# Side-chain swaps in a minibinder against a bacterial PTS EIIA type-2 domain-containing protein

Target sequence: MIKKSLVAKAISLDLPSDKNEAIKVAIKALTKNLSLEEDEVFEAVMAREKALSTAIGLGVAIPHAKIKSIKKFAYSIFCSEDPINFQAPDKTPVRIIVLLLSPENKMKEHVTLLAEISRRLKFSHVRQAILEAKTPKKVAEAFLQAK

Starting minibinder: MNKKIKKKLFEILKKIVKTYGDSDKILDDDEMDEILEEFLTQLPFRGLYLSPEVIEKVVDEVEEFIKQKNGKVTIKELYEVVKKLVLKYVKEEQ

Folding the sequences together gives this model.
């Protein structure tokens, strides 16, 4: 189940267009109040991304990793004014990133959360509302109200 | 109906085989998780829906299958288990 409290931070309208730099900015924003090594998180996310890209189509990517040092899930939604090249299968540049960091050994909750994020973002009205939102609160409302 | 769903699942499999190569390759734990994630995150974009409760059941059944194989599961075997479970539980969204 996606919870409002898990959408802790949304929006960086100035994410870099380079995939690696965009992921670095998203990690810094998500982890700034967590006791995590940013380079460790980046290496884990990029290792997962190199295996199977997490760009799922329609301008959405869900970069994610399992992190040994956390006990709680953390995720944030970011939207970018400039498109980011994730080399998605539909060749659509990415404008919406959901970065997810998961504890190890919680595979069911991890996969359920990923699938639910994907389901919400498949709807064009949800993606459009996120892209038009001007505040983190509005992004969260658009995402959480998806049915 | 089953033929239409099988075709959608096979399209997902084609991406996976292109990435990992041989469908007879025995997968490590990370690769199995990555493949399961790919199937389950792609279903909504192909109009196929599994509820959260069903996803948890699918994960449990896949984990039991892996245990019964002593962790020696190929891409082909993982695909067949996931296909069977998706066909059992999925509903098409229109």
């Amino acid at each position: 189940m996606i919870k409002k409290s898990l959408v802790a931070k949304a929006i960086s309208l100035d994410l870099p267009s380079d995939k690696n730099e965009a992921i670095k900015v998203a990690i810094k924003a998500l982890t700034k109040n967590l006791s995590l090594e940013e380079d460790e998180v980046f290496e884990a996310v990029m290792a997962r991304e190199k295996a199977l890209s997490t760009a799922i189509g329609l301008g959405v990517a869900i970069p994610h990793a399992k992190i040994k040092s956390i006990k709680k899930f953390a995720y944030s939604i970011f939207c970018s004014e400039d498109p980011i090249n994730f080399q998605a299968p539909d060749k659509t540049p990415v404008r919406i990133i959901v970065l997810l960091l998961s504890p190890e050994n919680k595979m069911k909750e991890h996969v359920t959360l990923l699938a639910e994020i994907s389901r919400r973002l498949k709807f064009s009205h949800v993606r459009q509302a996120i892209l038009e939102a001007k505040t983190p609160k509005k992004v969260a409302e658009a995402f959480l109200q998806a049915k | 109906m089953n033929k239409k769903i099988k075709k959608k699942l096979f399209e997902i499999l084609k991406k996976i085989v292109k990435t990992y190569g041989d469908s007879d390759k025995i997968l490590d734990d990370d690769e199995m998780d990555e493949i399961l994630e790919e199937f389950l995150t792609q279903l909504p974009f192909r109009g196929l829906y599994l509820s959260p409760e069903v996803i948890e059941k699918v994960v449990d059944e896949v984990e039991e299958f892996i245990k019964q194989k002593n962790g020696k599961v190929t891409i082909k075997e993982l695909y067949e288990v996931v296909k069977k479970l998706v066909l059992k539980y999925v509903k098409e969204e229109q």

All structures and effects below came from a prediction model, so real binding may differ.

## Trial 1: T19→S/D33→R/P44→Y/P52→E

T19→S/D33→R/P44→Y/P52→E appeared highly detrimental to predicted binding. On binder helix 2, R33 replaced a salt bridge to target K66 with a like charge, and Y44 traded target S118 and R119 for A115. S19 lost target L52, while E52 only grazed the target. Binder E37 also let go of target R48, so blame could not be assigned to one swap.

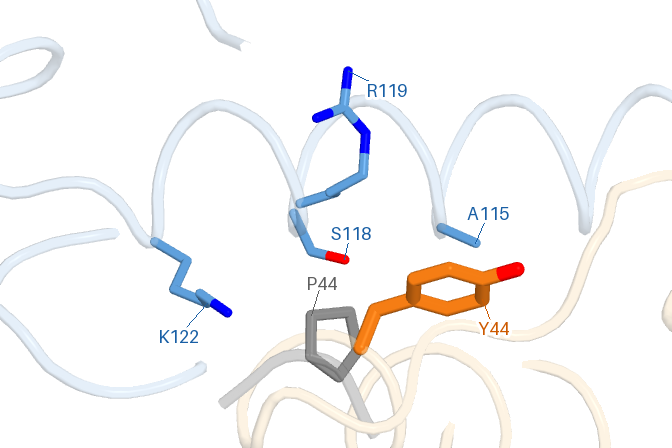
P44→Y near target A115, S118 and R119, with the old side chain gray, the new one orange and target residues blue. These views use one predicted model apiece and draw its polar contacts as dashes; the discussion ignores those that don't recur across predictions.

## Trial 2: E37→N/E38→I/F45→Y/E93→R

The E37→N/E38→I/F45→Y/E93→R variant was predicted to bind far less strongly than the running best, still the starting design. E37 had formed a salt bridge with target R48 and hydrogen bonds with H64 and H110; shorter, neutral N37 kept only the H64 bond. Y45 largely left the mostly hydrophobic pocket that F45 had filled, around target I56, L58 and L121. R93 lost its predecessor's salt bridges, while I38 lay against target R48 and L52.

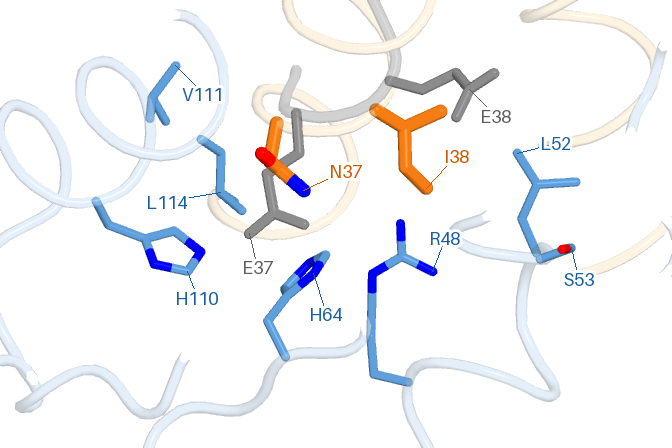
E37→N and E38→I with target R48, L52, H64 and H110.

## Trial 3: E31→Q/P44→Q/E56→M/E93→A

E31→Q/P44→Q/E56→M/E93→A likely made the binder neither tighter nor looser, and was not kept. Q44 sat against target A115 and R119, M56 preserved the contact with target K108, and position 31 stayed off the interface. A93 gave up salt bridges to target R119 and K122, suggesting that this pairing from binder helix 4 was dispensable.

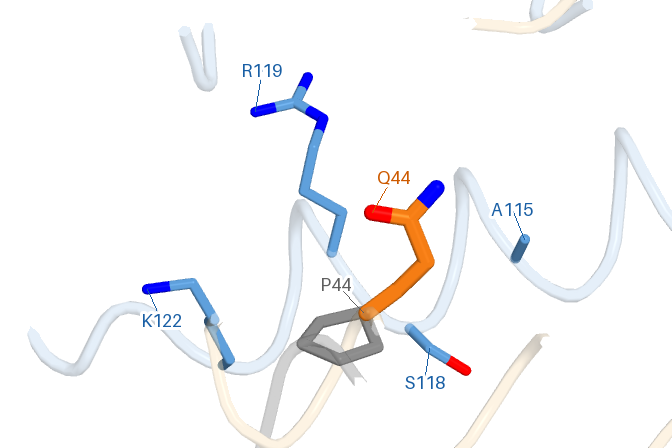
P44→Q with target A115, S118 and R119.

## Trial 4: E34→Q/I75→V

E34→Q/I75→V appeared inconsequential for modelled binding and was set aside. E34 had rested against target R48 without a salt bridge, and similarly sized glutamine did the same. Binder position 75, on helix 4, had no lasting target contact either way.

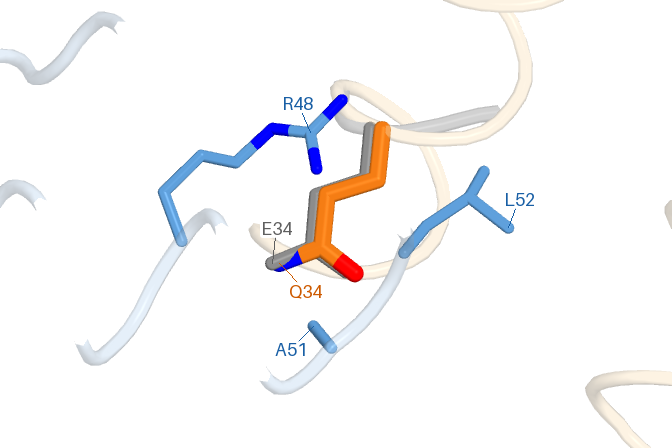
E34→Q beside target R48, A51 and L52.

## Trial 5: E37→D/E56→Q

With E37→D/E56→Q, computed binding was much weaker than for the running best. Q56 still met target K108, but D37 lost the bonds to target R48, H64 and H110 and lay against M107 instead. Aspartate has the same charge as glutamate but one methylene less, so reach probably mattered as well as charge.

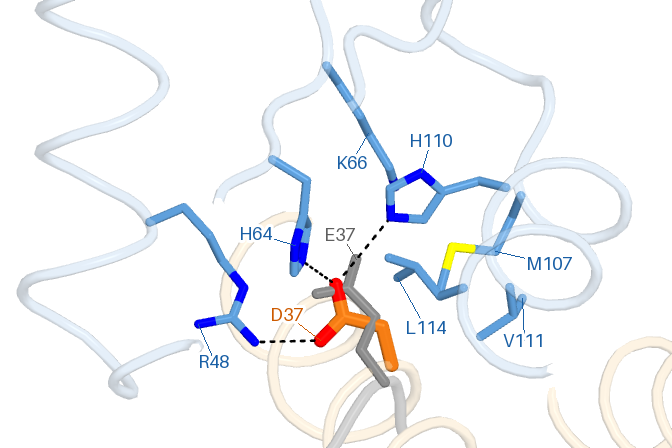
E37→D among target R48, H64, M107 and H110.

## Trial 6: Y20→L/E37→I/Q42→E/Y49→F

Y20→L/E37→I/Q42→E/Y49→F likely made a looser binder, and it docked differently. I37, unable to make side-chain hydrogen bonds, moved to target M107, K108 and V111, while E42 took over the salt bridge to target R48. F49 reached target I56, S118 and K122, and L20 lost target L52. The new contacts apparently did not compensate for the original arrangement.

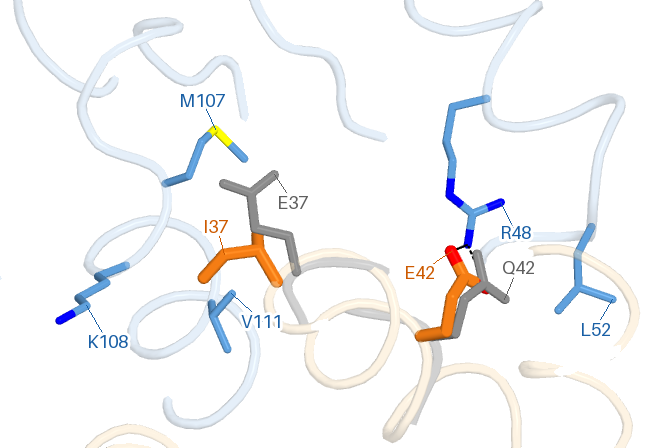
E37→I and Q42→E with target R48, M107, K108 and V111, the old binder overlaid on the new pose.

## Trial 7: E34→I/I35→V/E37→L/F45→L

E34→I/I35→V/E37→L/F45→L appeared detrimental to predicted binding. L37 retained contact with target L114 but none of the polar bonds. L45 made no lasting target contact, suggesting that hydrophobicity alone could not replace the phenyl ring. I34 added contact with target L52, which V35 no longer brushed.

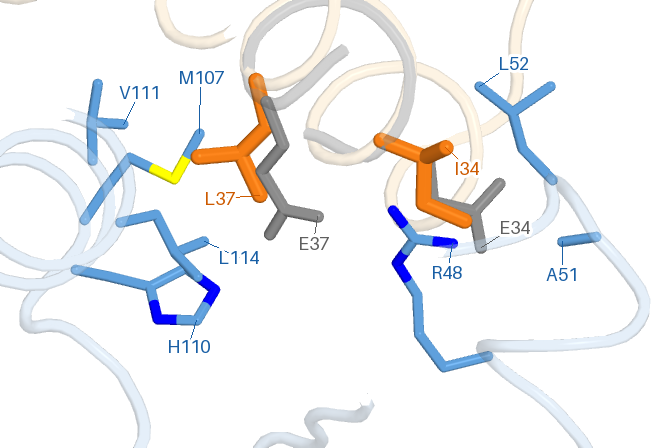
E37→L and E34→I with target R48, L52, H110 and L114.

## Trial 8: E34→Q/P44→Q

The E34→Q/P44→Q variant was expected to bind about as strongly as the running best, which stayed in place. Q34 remained on target R48, and Q44 again shifted from target S118 toward A115 while keeping R119. Binder T41 lost a backbone hydrogen bond to target S118 but gained contact with A115, possibly an even trade.

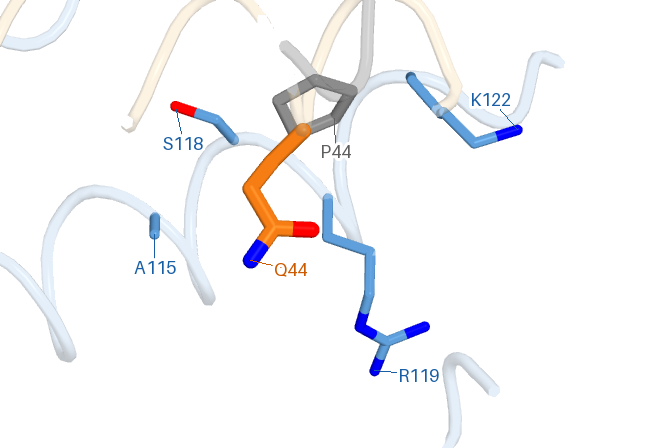
P44→Q alongside target A115, S118 and R119.

## Trial 9: I55→V/E56→M

I55→V/E56→M likely left affinity unchanged and was not adopted. On binder helix 3, the smaller V55 exchanged target V111 for A115 and kept T112. M56 touched target T112 as well as K108. E56 had not formed a salt bridge with that lysine, which may explain why its charge was expendable.

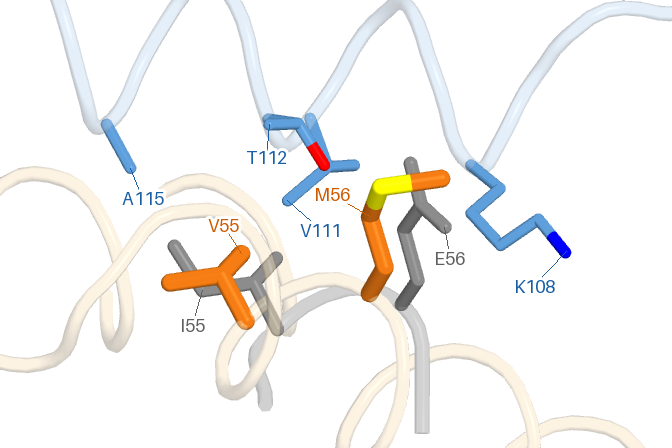
I55→V and E56→M facing target K108, V111, T112 and A115.

## Trial 10: D33→L/Q42→R

D33→L/Q42→R appeared to make little difference to computed binding and was not retained. L33 replaced the salt bridge to target K66 with nonpolar contact along K66, M107 and H110, and binder D30 picked up the bridge. R42 hydrogen-bonded to the backbone of target S53 and A55. Elsewhere, binder P44 lost target S118 and E93 lost its bridge to target R119, perhaps offsetting the gains.

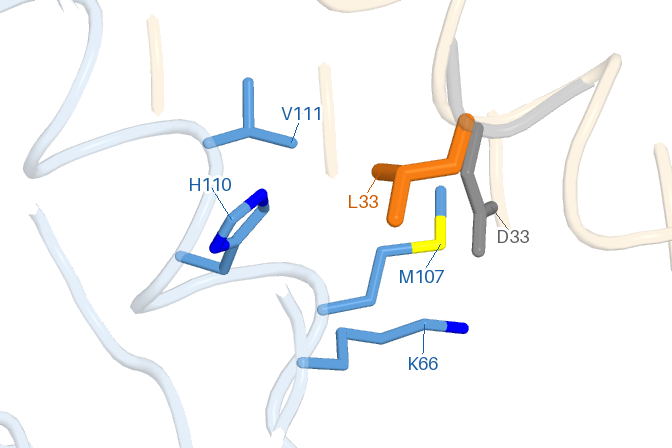
D33→L with target K66, M107 and H110.

## Trial 11: L36→W/E37→K

The L36→W/E37→K variant was modelled as binding far more weakly than the running best, and its pose shifted. K37 brought a positive charge to the position that had paired with target R48, and ended up against M107 and V111 without the polar bonds. Bulky W36 found no stable partner, and binder F45 lost target L58.

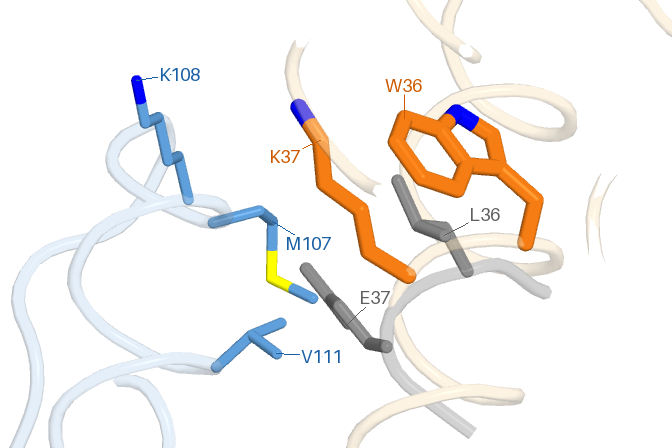
E37→K and L36→W near target M107, K108 and V111, the old binder overlaid on the new pose.

## Trial 12: P44→Q/Y49→D/I55→V/E63→Q

P44→Q/Y49→D/I55→V/E63→Q likely made a tighter binder, and all four swaps went into the new running best. In the loop after binder helix 2, Y49 had only leaned on target R119, whereas D49 formed salt bridges with R119 and K122. Q44 and V55 both met target A115, and Q63 stayed peripheral. Since Q44 and V55 had featured in neutral trials, D49 was the most plausible contributor, though it was not tested alone.

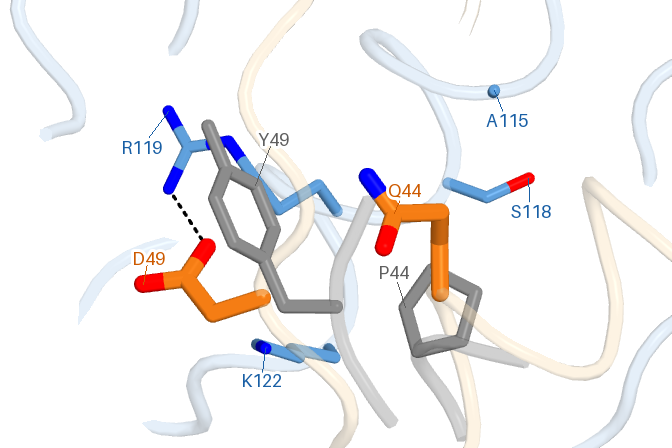
P44→Q and Y49→D with target A115, S118, R119 and K122.

## Trial 13: E38→Q/L40→W/F45→Y/D49→G

E38→Q/L40→W/F45→Y/D49→G appeared harmful to predicted binding. G49 removed the salt bridges to target R119 and K122, a likely cost. This time Y45 stayed in the pocket and hydrogen-bonded to the backbone of target G57, while Q38 kept target L52. W40 reached target V111 and A115, but its bulk may have crowded binder helix 3, where V55, E56 and V59 lost contacts.

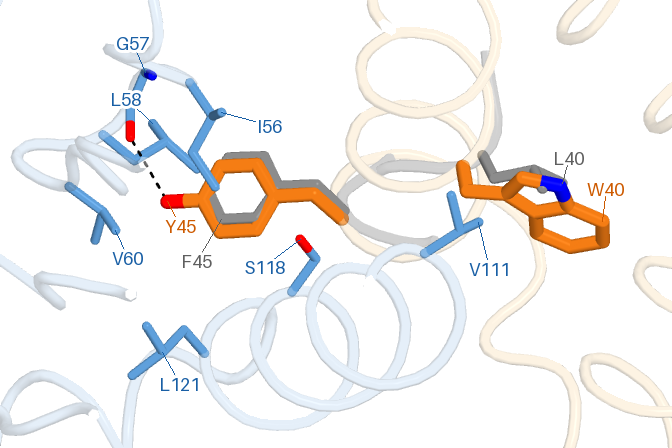
F45→Y and L40→W with target I56, G57, L58, V111 and L121.

## Trial 14: Q44→Y/V55→Y/V59→Q/D60→W

The Q44→Y/V55→Y/V59→Q/D60→W variant was predicted to bind far less strongly than the running best. It could not be placed reliably, so its contacts were unknown. Q44 and V55 had sat close against target A115, perhaps leaving too little room for tyrosines. The swaps also put a polar group where V59 had met target V111, and removed the acid that paired with target K108.

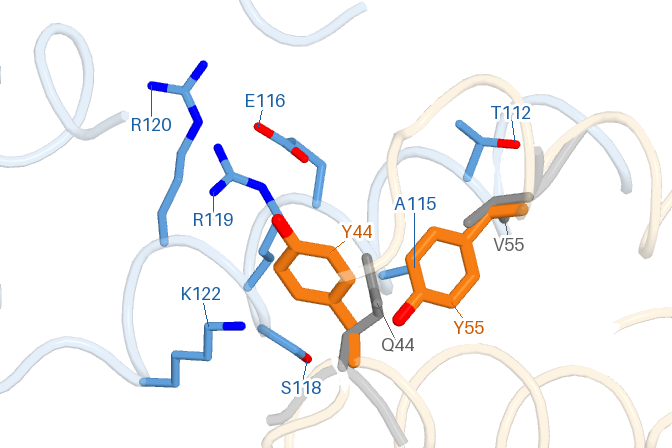
Q44→Y and V55→Y near target T112, A115 and R119, the variant overlaid on the earlier design's pose.

## Trial 15: E37→N/D49→H/L50→I/D60→N

E37→N/D49→H/L50→I/D60→N likely made a much looser binder. N37 kept a hydrogen bond to target H110 but lost R48 and H64, and binder E34 taking over those partners did not rescue the design. H49 only skimmed target R119 and K122, N60 reduced the salt bridge with target K108 to a hydrogen bond, and I50 remained marginal. Neutralizing these acids against basic target residues probably added up.

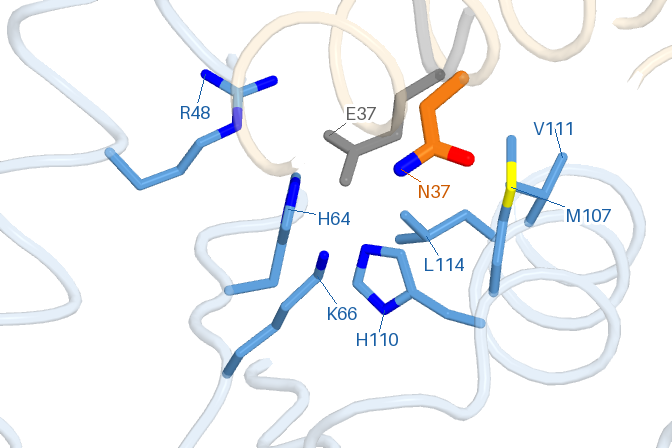
E37→N with target R48, H64, H110 and L114.

## Trial 16: E34→Q/E56→M

E34→Q/E56→M appeared neutral for modelled binding and was not carried forward. Q34 kept target R48 but lost A51, and M56 covered target K108 and T112 as glutamate had. Neither acid had held a salt bridge in the running best, which probably explained the tolerance.

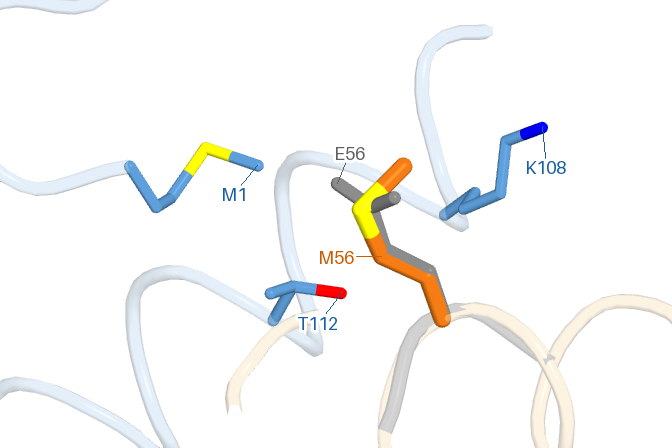
E56→M beside target K108 and T112.

## Trial 17: D33→L/L40→I

The D33→L/L40→I variant was predicted to bind more strongly and became the running best. L33 again lay along target K66, M107 and H110, with binder D30 supplying the salt bridge to K66. I40 extended leucine's contact with target V111 to A115, and binder Q44 gained a hydrogen bond to the A115 backbone. A closer nonpolar fit was the likely reason. D33→L had been part of a neutral trial, so the gain may have depended on I40 or the swaps already adopted.

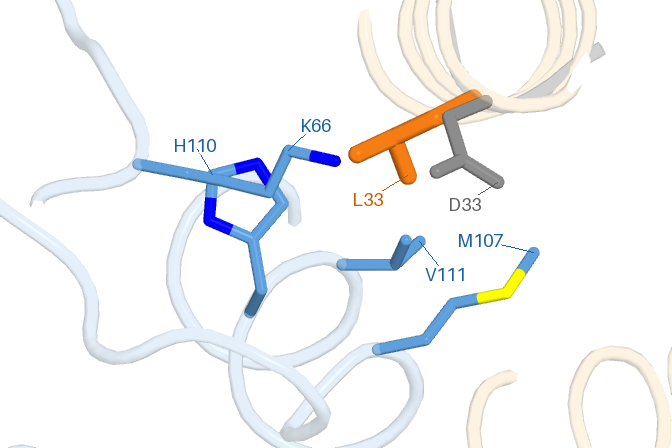
D33→L against target K66, M107 and H110.

## Trial 18: Y20→F/L36→V/Q44→W/F45→H

Y20→F/L36→V/Q44→W/F45→H likely made the binder much looser than the running best. The more polar H45 left the pocket for target P89. W44 moved toward target I56 and L58, abandoning the hydrogen bond to A115, and seemed a poor substitute for F45. F20 kept target L52, and V36 settled against target M107 and V111.

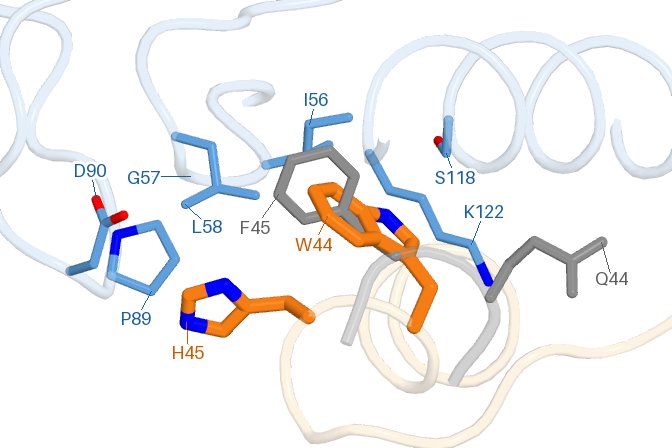
F45→H and Q44→W with target I56, L58, P89, S118 and K122.

## The final design and what the target wants

The best design overall came from trial 17. It carried D33→L/L40→I/P44→Q/Y49→D/I55→V/E63→Q and was predicted, with a confidently modelled interface, to bind more strongly than the start.

Final sequence: MNKKIKKKLFEILKKIVKTYGDSDKILDDDEMLEILEEFITQLQFRGLDLSPEVVEKVVDEVQEFIKQKNGKVTIKELYEVVKKLVLKYVKEEQ

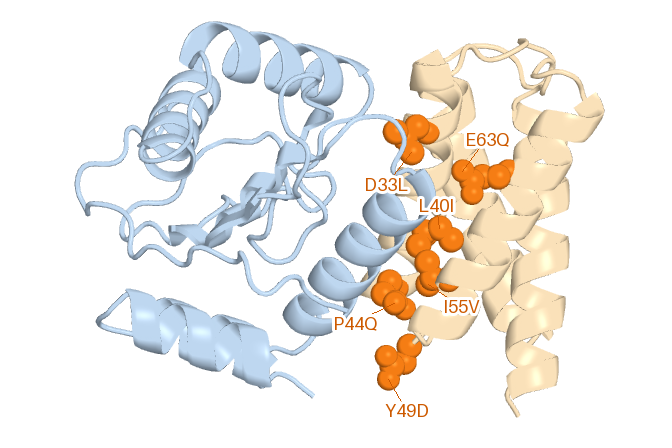
The final complex, with the target pale blue, the binder pale orange and side chains that differ from the start as orange spheres.

The predictions favored two anchors on binder helix 2: glutamate at 37, long enough to reach target R48, H64 and H110, and phenylalanine at 45, in the pocket lined by target I56, L58, V60 and L121. Every variant that changed either fared worse, although other swaps always came along.

Around these, they favored acids at binder 49, facing target R119 and K122, at 60, facing K108, and at 30, facing K66. Modest aliphatic side chains (binder L33, I40, V55 and V59) suited the target helix running from M107 to A115, with glutamine at binder 44 beside A115. Binder positions 34, 56 and 93 tolerated losing their charge.

The predictions argued against shortening, neutralizing or reversing the acid at binder 37, stripping the charge from 49 or 60, and placing arginine at 33. Large aromatics at binder 36, 40, 44 or 55 appeared only in designs with weaker predicted binding.